A protein surface that mixes acidic side chains with exposed nonpolar ones poses an awkward chemical problem. A binder has to strip water from it, and every charged group it covers needs a new partner in return. The site here was such a surface, formed by helices, strands and loops of the bacterial nitrogen regulatory protein P-II, and the binder was a nanobody of 116 residues. All structures and binding effects described here came from computation, and none was measured in an experiment.

The target sequence: MFLIQAIIRPEKMAEVTDALAEADIQALTKVPVIGRGRQSGLKVGDICYKELPKEMIMTVVEDYMKDDAVQTIIKTARVGEGNRGDGRVFVIPVAESYNIRTGEQDDE

The starting nanobody: QVQLQESGGGLVQAGGSLRLSCVASGRDSNLPAMVWFRQAPGKERKFVAAIRNERLYYAESVKGRFTISRDNAKNTVHLQMNSLKPEDTAVYYCHSGEGFFGDRYWGKGTQVTVSS

Backbone model:
């Protein structure tokens, strides 16, 4: 199984989470983060904001769902046909997973 | 608490067919996804097929030969296995699991043996 970790624009969060729910990926965790990229940041008057608010989504999916999860996030998180700052999706293999309630390892 | 029970395994000759069933029972037994895995002796457990709401997923090795279906009224999932090959010999496990915080359930498995 894979941990899907996506850093996206905050204004895209609702659309992304709705689309994930339609793809039967309902369980997720949202984490507010601050991102700094290679760009100059955002200028507002004379002030340059080099660090911008972003949202991180974390969800765990079975292997057969991985492509659907990734494509759903990419399709809905992008602005138009894609813009700088739209974000990134990491696909992280889960070596071991444990249920805290039972103490049992999930993935055998 | 959900319990998964497989049935329908057995011995069959190559080219034959079997139909496996997995019944979910217990509290909150209406699961959105049901998955079949198989494990050959000395091998790792491998994905076979899944049904997730109305979406169907198949491993490439079984596509066109196996068909997964669900009877929601009976909380039962079926795996119709046609054109069986000796390579299909394994213990077949029913599985259900959801997302980041969901509980994960495994059946005890049913043996399928395909003789040449």
């Amino acid at each position: 199984m894979f941990l899907i970790q996506a850093i996206i624009r905050p204004e895209k969060m609702a659309e992304v989470t709705d689309a994930l729910a339609e793809a039967d990926i309902q369980a997720l965790t949202k984490v507010p983060v601050i991102g700094r990229g290679r760009q100059s940041g955002l200028k507002v008057g004379d002030i340059c904001y080099k660090e911008l608010p972003k949202e991180m989504i974390m969800t765990v999916v079975e292997d057969y769902m991985k492509d659907d999860a990734v494509q759903t996030i990419i399709k809905t998180a992008r602005v138009g046909e894609g813009n700088r700052g739209d974000g990134r999706v990491f696909v992280i293999p889960v070596a071991e997973s444990y249920n805290i309630r039972t103490g049992e390892q999930d993935d055998e | 608490q959900v319990q998964l029970q497989e049935s329908g395994g057995g011995l069959v000759q190559a080219g034959g067919s079997l139909r496996l069933s997995c019944v979910a029972s217990g509290r909150d037994s209406n699961l959105p996804a049901m998955v079949w895995f198989r494990q050959a002796p000395g091998k790792e457990r491998k994905f076979v097929a899944a049904i997730r709401n109305e979406r169907l997923y198949y491993a490439e090795s079984v596509k066109g030969r196996f068909t997964i279906s669900r009877d929601n009224a009976k909380n039962t999932v079926h795996l119709q296995m046609n054109s069986l090959k000796p390579e299909d010999t394994a213990v077949y496990y029913c599985h259900s699991g959801e997302g980041f915080f969901g509980d994960r359930y495994w059946g005890k498995g049913t043996q399928v043996t395909v003789s040449s």

Residues are numbered sequentially along each chain, not by an antibody scheme. At the start, the binder's Val35, Phe47, Ala50 and Tyr57 surrounded the target's Tyr64. The binder's second variable loop, CDR2, faced the target's Asp24, while its third, CDR3, reached the target's Val60, Glu62, Arg101 and acidic tail. Each round mutated the parent, meaning the best design up to that point, and was judged against it.

Round 1 changed glycine 97 to tryptophan in CDR3, where the glycine had made no lasting contact with the target. The mutant was predicted to bind more tightly and became the parent. Its indole ring lay against the target's Val60, Val61 and Glu62. Glycine has no side chain to offer, so the gain probably came from covering a partly nonpolar surface that had gone unused.

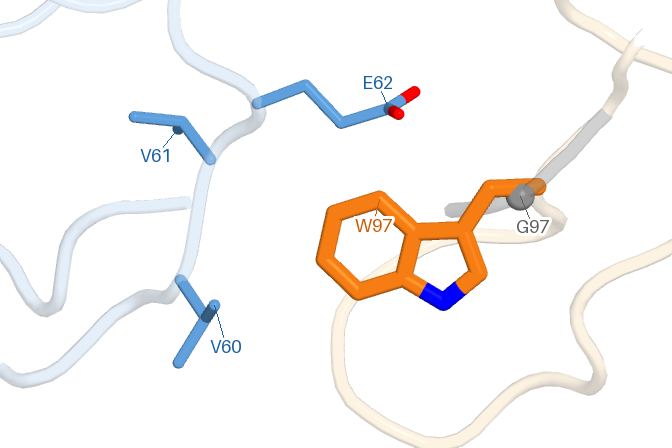
Glycine 97 to tryptophan beside the target's Val60, Val61 and Glu62, with the old residue gray, the new side chain orange and target residues blue. Throughout, dashed lines are the polar contacts of just the one model drawn; some don't hold up in repeat predictions, and the text doesn't count them.

Round 2 combined alanine 33 to tryptophan in CDR1 with phenylalanine 100 to tyrosine in CDR3. The alanine had only grazed the target's Tyr64, and the phenylalanine had rested on its Ala27, Thr59 and Val60. Together the mutations were predicted to be harmful, and the parent stayed. Trp33 reached the target's Glu62, Tyr64 and Met65, while Tyr100 added Leu28 to the old contacts. The added contact does not explain the loss, though crowding or a poorly paired polar group might.

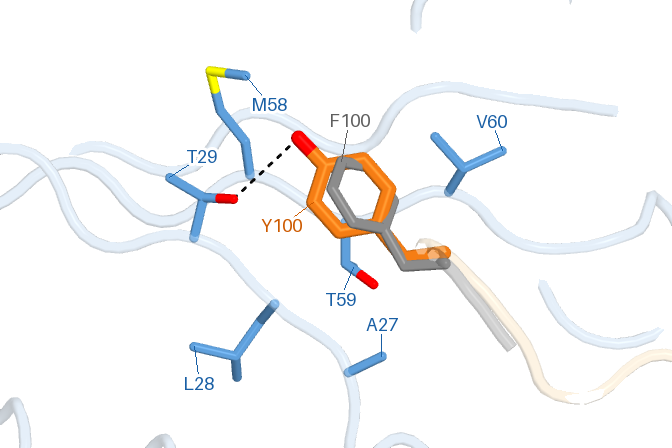
Phenylalanine 100 to tyrosine, with the target's Ala27, Leu28, Thr59 and Val60 among the residues drawn.

In round 3, tyrosine 57 to serine was paired with aspartate 103 to tyrosine. In CDR2, Tyr57 had leaned on the target's Tyr64 and Met65 and hydrogen-bonded to its Asp68. In CDR3, Asp103 had formed a hydrogen bond to the target's Asn99 and a salt bridge to its Arg101. This design was predicted to bind far more weakly and was dropped. It could not be placed reliably on the target, so its contacts are unknown. Serine is probably too short to replace the ring, and tyrosine lacks aspartate's charge, so either could have been responsible.

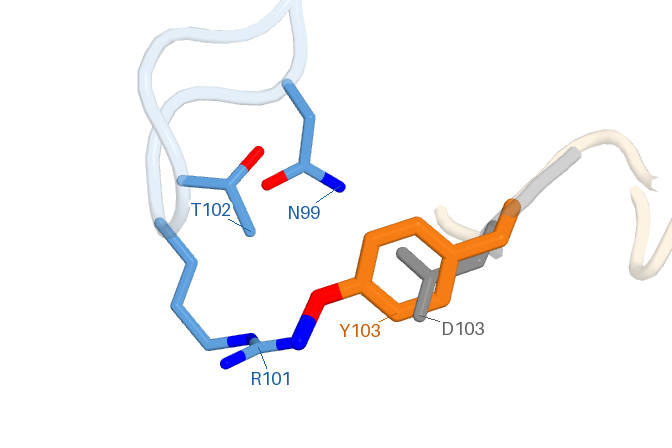
Aspartate 103 to tyrosine near the target's Asn99, Arg101 and Thr102.

Round 4 again made tyrosine 57 to serine, now with aspartate 103 to arginine, putting the same contacts at stake. The pair was predicted to be very harmful and was discarded, again with no trustworthy model of the complex. A positive charge facing the target's Arg101 could be repulsive, but the shared serine might account for both this result and the previous one.

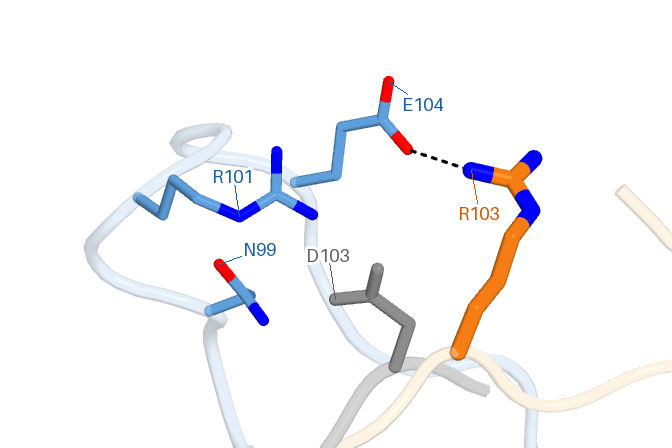
Aspartate 103 to arginine near the target's Asn99, Arg101 and Glu104.

Round 5 took alanine 50 to serine and aspartate 103 to asparagine. The alanine, in CDR2, had touched the target's Tyr64, and the aspartate had held its Asn99 and Arg101. Much weaker binding was predicted, so the parent remained. The binding geometry was once more uncertain. Asparagine keeps aspartate's shape without its charge, and the three rounds that removed this charge together suggest that the salt bridge mattered. Each carried a second mutation, however, and here a new hydroxyl beside the target's Tyr64 may also have hurt.

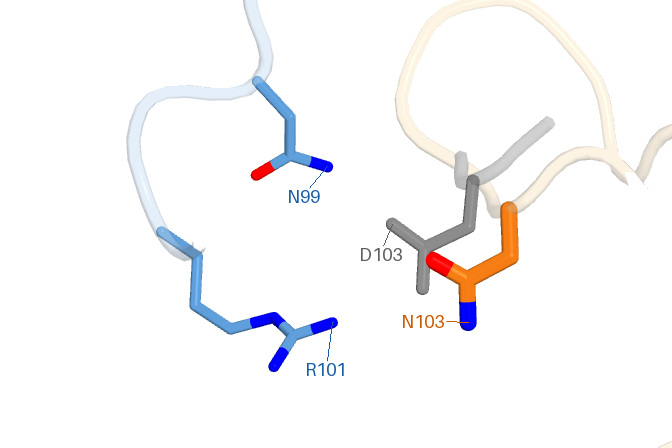
Aspartate 103 to asparagine beside the target's Asn99 and Arg101.

Round 6 changed valine 35 to asparagine, at a CDR1 position that sat against the target's Tyr64. The mutation was predicted to be harmful and was not kept. Asn35 stayed in contact with that tyrosine and even hydrogen-bonded to it, but the binder's His95 lost its hydrogen bond to the target's Glu62. An amide pays a price for leaving water, and the new bond probably failed to cover both that cost and the disturbance nearby.

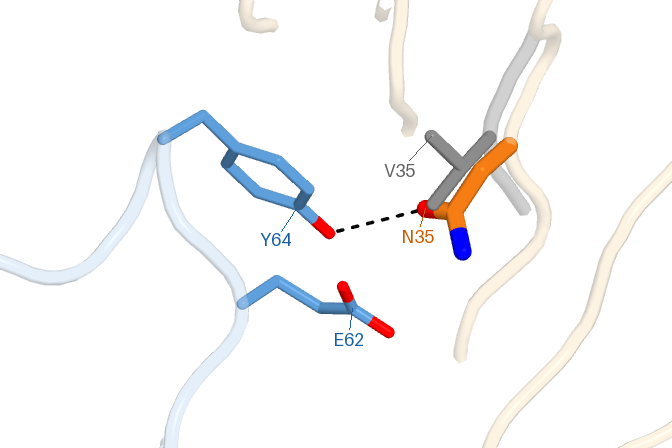
Valine 35 to asparagine beside the target's Glu62 and Tyr64.

Round 7 altered CDR3 with histidine 95 to lysine and arginine 104 to histidine. Both old residues had engaged the target's Glu62, the histidine through a hydrogen bond and the arginine through a salt bridge, and the arginine had also touched the target's Asp106. The variant was predicted to bind more weakly, leaving the parent in place. Lys95 formed salt bridges with the target's Glu62 and Asp107, while His104 only lay against its Met1 and Asp106. Elsewhere, the binder's Arg52 lost a salt bridge to the target's Asp24. Moving the positive charge may have served these acids less well than the original arrangement.

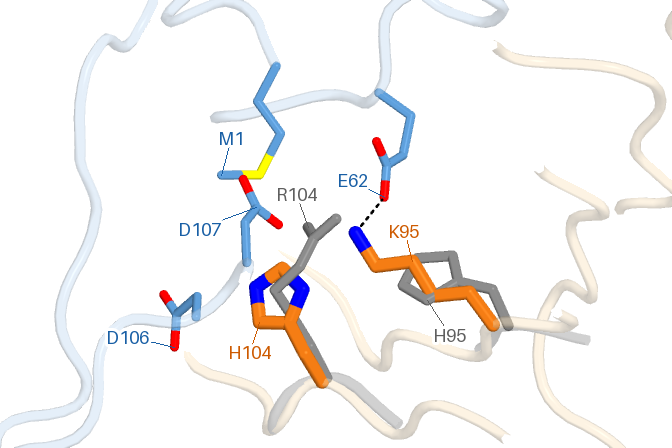
Histidine 95 to lysine and arginine 104 to histidine, with the target's Met1, Glu62, Asp106 and Asp107.

Round 8 brought arginine 52 to alanine and glutamate 54 to histidine, both in CDR2. Arg52 had touched the target's Met65 and held its Asp24 by a salt bridge and a hydrogen bond to the backbone, whereas Glu54 had no stable partner. Tighter binding was predicted, and both mutations were carried forward. Ala52 still touched the target's Asp24, and His54 settled against its Glu22 and Asp24. The binder's residues 53, 54 and 55 now hydrogen-bonded to Asp24 through their backbone, with Asn53 giving up its side-chain bond, and the binder's Arg55 gained a salt bridge to the target's Asp68. Removing a bulky side chain and a negative charge may have let the loop close around the aspartate, though their shares cannot be separated.

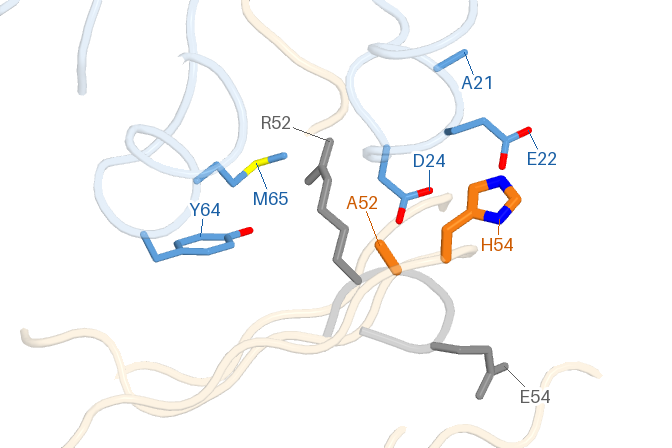
Arginine 52 to alanine and glutamate 54 to histidine, with the target's Glu22, Asp24, Tyr64 and Met65 among the residues drawn.

Round 9 changed tyrosine 57 to arginine, replacing the ring that touched the target's Tyr64 and Met65 and hydrogen-bonded to its Asp68. This mutation was predicted to be helpful and joined the parent. Arg57 kept the contacts with Tyr64 and Met65, formed salt bridges with the target's Asp24 and Asp68, and hydrogen-bonded to the backbone of its Ala23. The binder's Arg55 also gained a bond to the backbone of the target's Glu22. Arginine probably suited this spot because its long stem could cover nonpolar surface while its charged tip reached the acids.

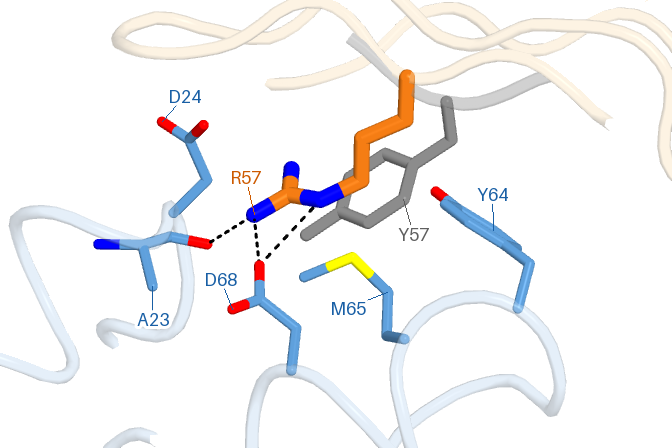
Tyrosine 57 to arginine among the target's Ala23, Asp24, Tyr64, Met65 and Asp68.

Round 10 coupled alanine 52 to arginine with tryptophan 97 to aspartate. The alanine had touched the target's Asp24, and the tryptophan had covered its Val60, Val61 and Glu62. The result was predicted to bind far more weakly and was set aside. Asp97 left the valines and put a negative charge next to the target's Glu62, a likely source of repulsion. Arg52 touched the target's Asp24 without forming a salt bridge. The binder's Arg55 did form one, but its Asn53 and His54 lost their backbone bonds to that aspartate, so both regions plausibly suffered.

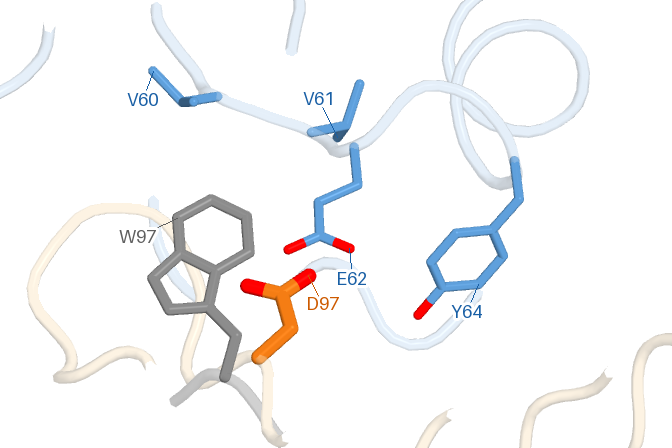
Tryptophan 97 to aspartate, with the target's Val60, Val61, Glu62 and Tyr64.

Round 11 made arginine 57 to phenylalanine and tryptophan 97 to glutamate. The arginine had linked the target's Ala23, Asp24, Tyr64, Met65 and Asp68, and the tryptophan had spanned its Val60 to Glu62. These mutations were predicted to be severely harmful and were not retained. No dependable arrangement of the complex emerged. Phenylalanine cannot pair with the aspartates, and glutamate would again bring an acid near the target's Glu62, so either could explain the result.

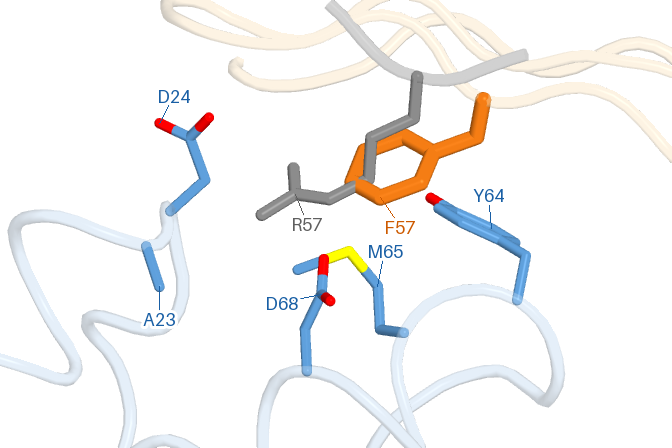
Arginine 57 to phenylalanine, with the target's Ala23, Asp24, Tyr64, Met65 and Asp68.

Round 12 introduced alanine 52 to arginine and histidine 54 to glutamate, the starting residues at both positions. Ala52 and His54 had both touched the target's Asp24, with the histidine also bonding to it through the backbone and touching the target's Glu22. The design was predicted to bind much more weakly, and the parent stood. Arg52 merely touched the aspartate, and Glu54 found no steady partner. The binder's Asn53 and Arg55 lost their backbone bonds to it, although Arg55 gained a salt bridge. This mirrored round 8 and supported the idea that the loop's backbone grip was worth more than a salt bridge there.

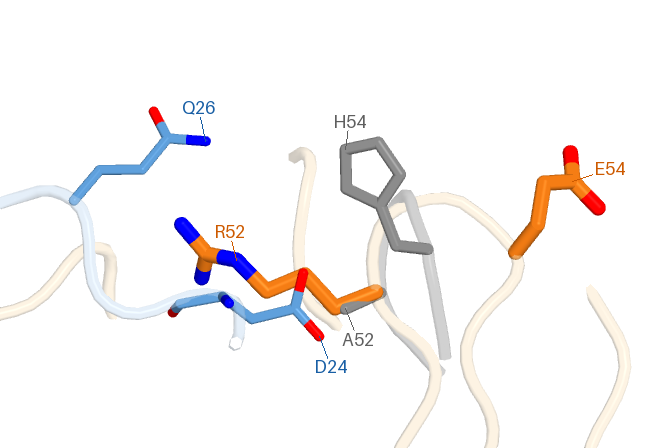
Histidine 54 to glutamate and alanine 52 to arginine near the target's Asp24 and Gln26, with the old binder laid onto the new pose.

Round 13 changed phenylalanine 100 to isoleucine and phenylalanine 101 to tyrosine in CDR3. The first ring had rested on the target's Val60, and the second had only brushed its Ala27, Leu28 and Thr29. The double mutant was predicted to bind more tightly and took over as parent. Ile100 made only glancing contact with the target's Ala27 and Val60, but Tyr101 hydrogen-bonded to its Thr29, and the binder's Trp97 now also reached the target's Met1. The new bond is a plausible cause, as is extra room left by the smaller isoleucine.

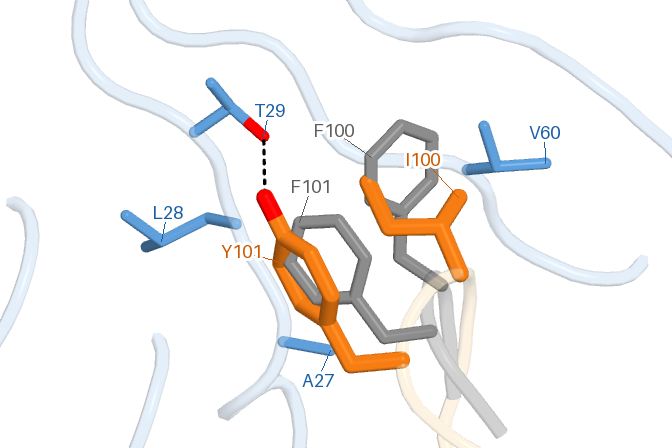
Phenylalanine 100 to isoleucine and phenylalanine 101 to tyrosine, with the target's Ala27, Leu28, Thr29 and Val60.

Round 14 joined histidine 54 to glutamate with arginine 55 to proline. Both old residues had bonded to the target's Asp24 through their backbone. The histidine had also touched the target's Glu22, and the arginine had touched its Ala23 and bonded to the backbone of Glu22. The combination was predicted to be very harmful and was abandoned. Glu54 preserved the histidine's contacts, but Pro55 made no lasting ones. Proline has no backbone NH to donate, and a glutamate between two target acids is probably unfavorable even when it fits.

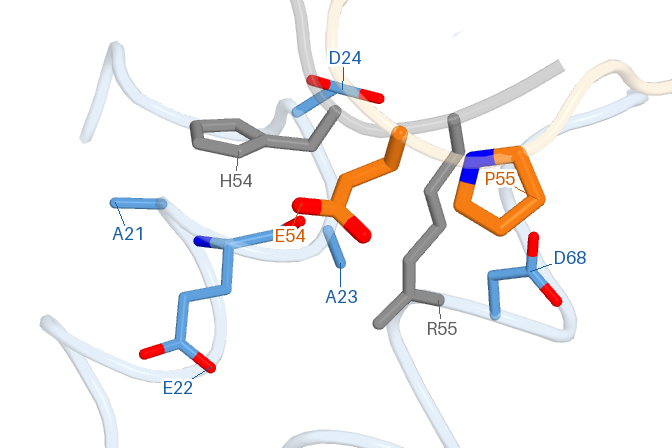
Histidine 54 to glutamate and arginine 55 to proline, with the target's Glu22, Ala23, Asp24 and Asp68 among the residues drawn.

Round 15 paired arginine 57 to tyrosine with aspartate 103 to glutamate. The arginine had bridged the target's Asp24 and Asp68 while contacting its Ala23, Tyr64 and Met65, and the aspartate had held its Asn99 and Arg101. The variant was predicted to bind more weakly and did not replace the parent. Glu103 kept the aspartate's bonds, whereas Tyr57 touched the target's Tyr64 and Met65 and hydrogen-bonded to its Asp68 without the salt bridges. The binder's Phe37, Arg55 and Arg104 also lost contacts. Given round 9, losing the arginine was the likelier cause, though the longer acid may have contributed.

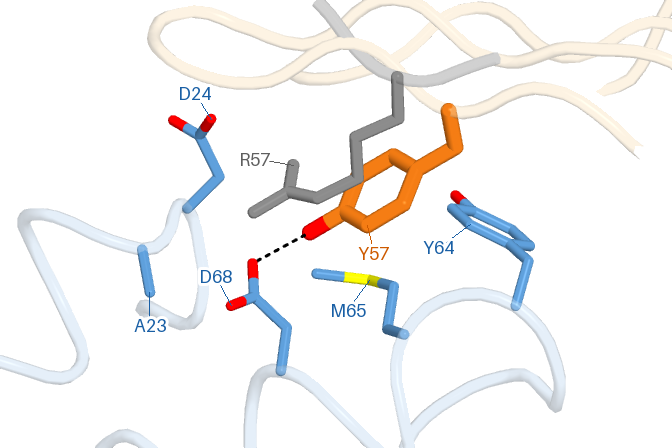
Arginine 57 to tyrosine, with the target's Ala23, Asp24, Tyr64, Met65 and Asp68.

Round 16 made alanine 52 to leucine and isoleucine 100 to phenylalanine. The alanine had touched the target's Asp24, and the isoleucine had skimmed its Ala27 and Val60. The pair was predicted to be harmful, so the parent was kept. Leu52 reached the target's Met65 as well as Asp24, Phe100 rested on its Val60, and the binder's His54 gained a hydrogen bond to Asp24. However, the binder's Arg55 and Arg57 lost their bonds to the target's backbone, and its Phe37 left the target's Tyr64. Extra bulk at position 52 may have displaced CDR2, although the phenylalanine could share the blame.

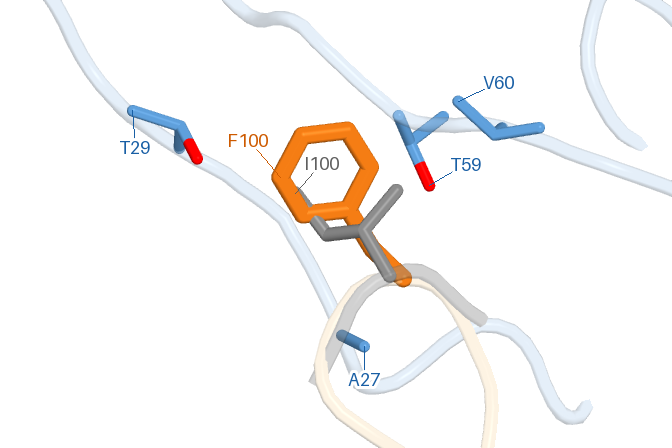
Isoleucine 100 to phenylalanine, with the target's Ala27, Thr29, Thr59 and Val60.

The best design overall was the parent from round 13, carrying Ala52, His54, Arg57, Trp97, Ile100 and Tyr101. It had a confidently modelled interface and was predicted to bind far more tightly than the starting nanobody.

Its sequence: QVQLQESGGGLVQAGGSLRLSCVASGRDSNLPAMVWFRQAPGKERKFVAAIANHRLRYAESVKGRFTISRDNAKNTVHLQMNSLKPEDTAVYYCHSWEGIYGDRYWGKGTQVTVSS

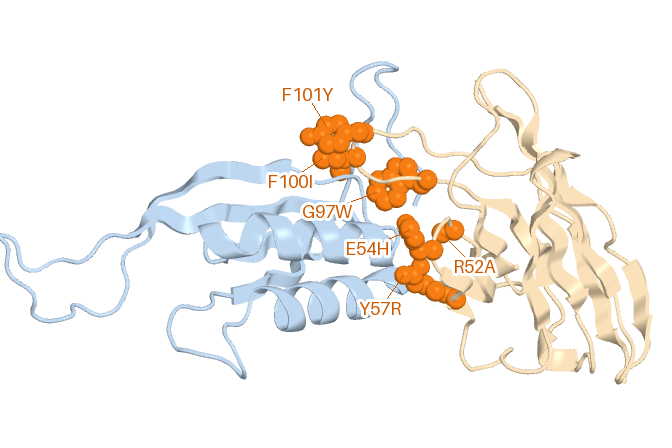
The whole final complex, with the target pale blue, the binder pale orange and the side chains that differ from the start as orange spheres.

For this target, the predictions favor nonpolar surroundings for its Tyr64, supplied by the binder's Val35, Phe37, Phe47 and Ala50, and a large aromatic at binder position 97 over the target's Val60 to Glu62. The target's Asp24 is best met by the backbone of binder residues 53 to 55, with a small residue at 52, histidine at 54 and arginine at 55, while an arginine at 57 spans the target's Asp24 and Asp68. In CDR3, they favor His95 and Arg104 facing the target's Glu62 and acidic tail, an acid at 103 facing its Arg101, and Ile100 together with a Tyr101 that bonds to its Thr29.

The predictions argue against acids at binder positions 54 and 97, bulk at 52, proline at 55 and polar replacements at 35 or 50 beside the target's Tyr64. Only the preferences for Trp97, Arg57 and Val35 rest on single mutations, and the rest are inferred from paired mutations or modelled contacts. Extra contacts alone were a poor guide, since a new one often came at the expense of another nearby.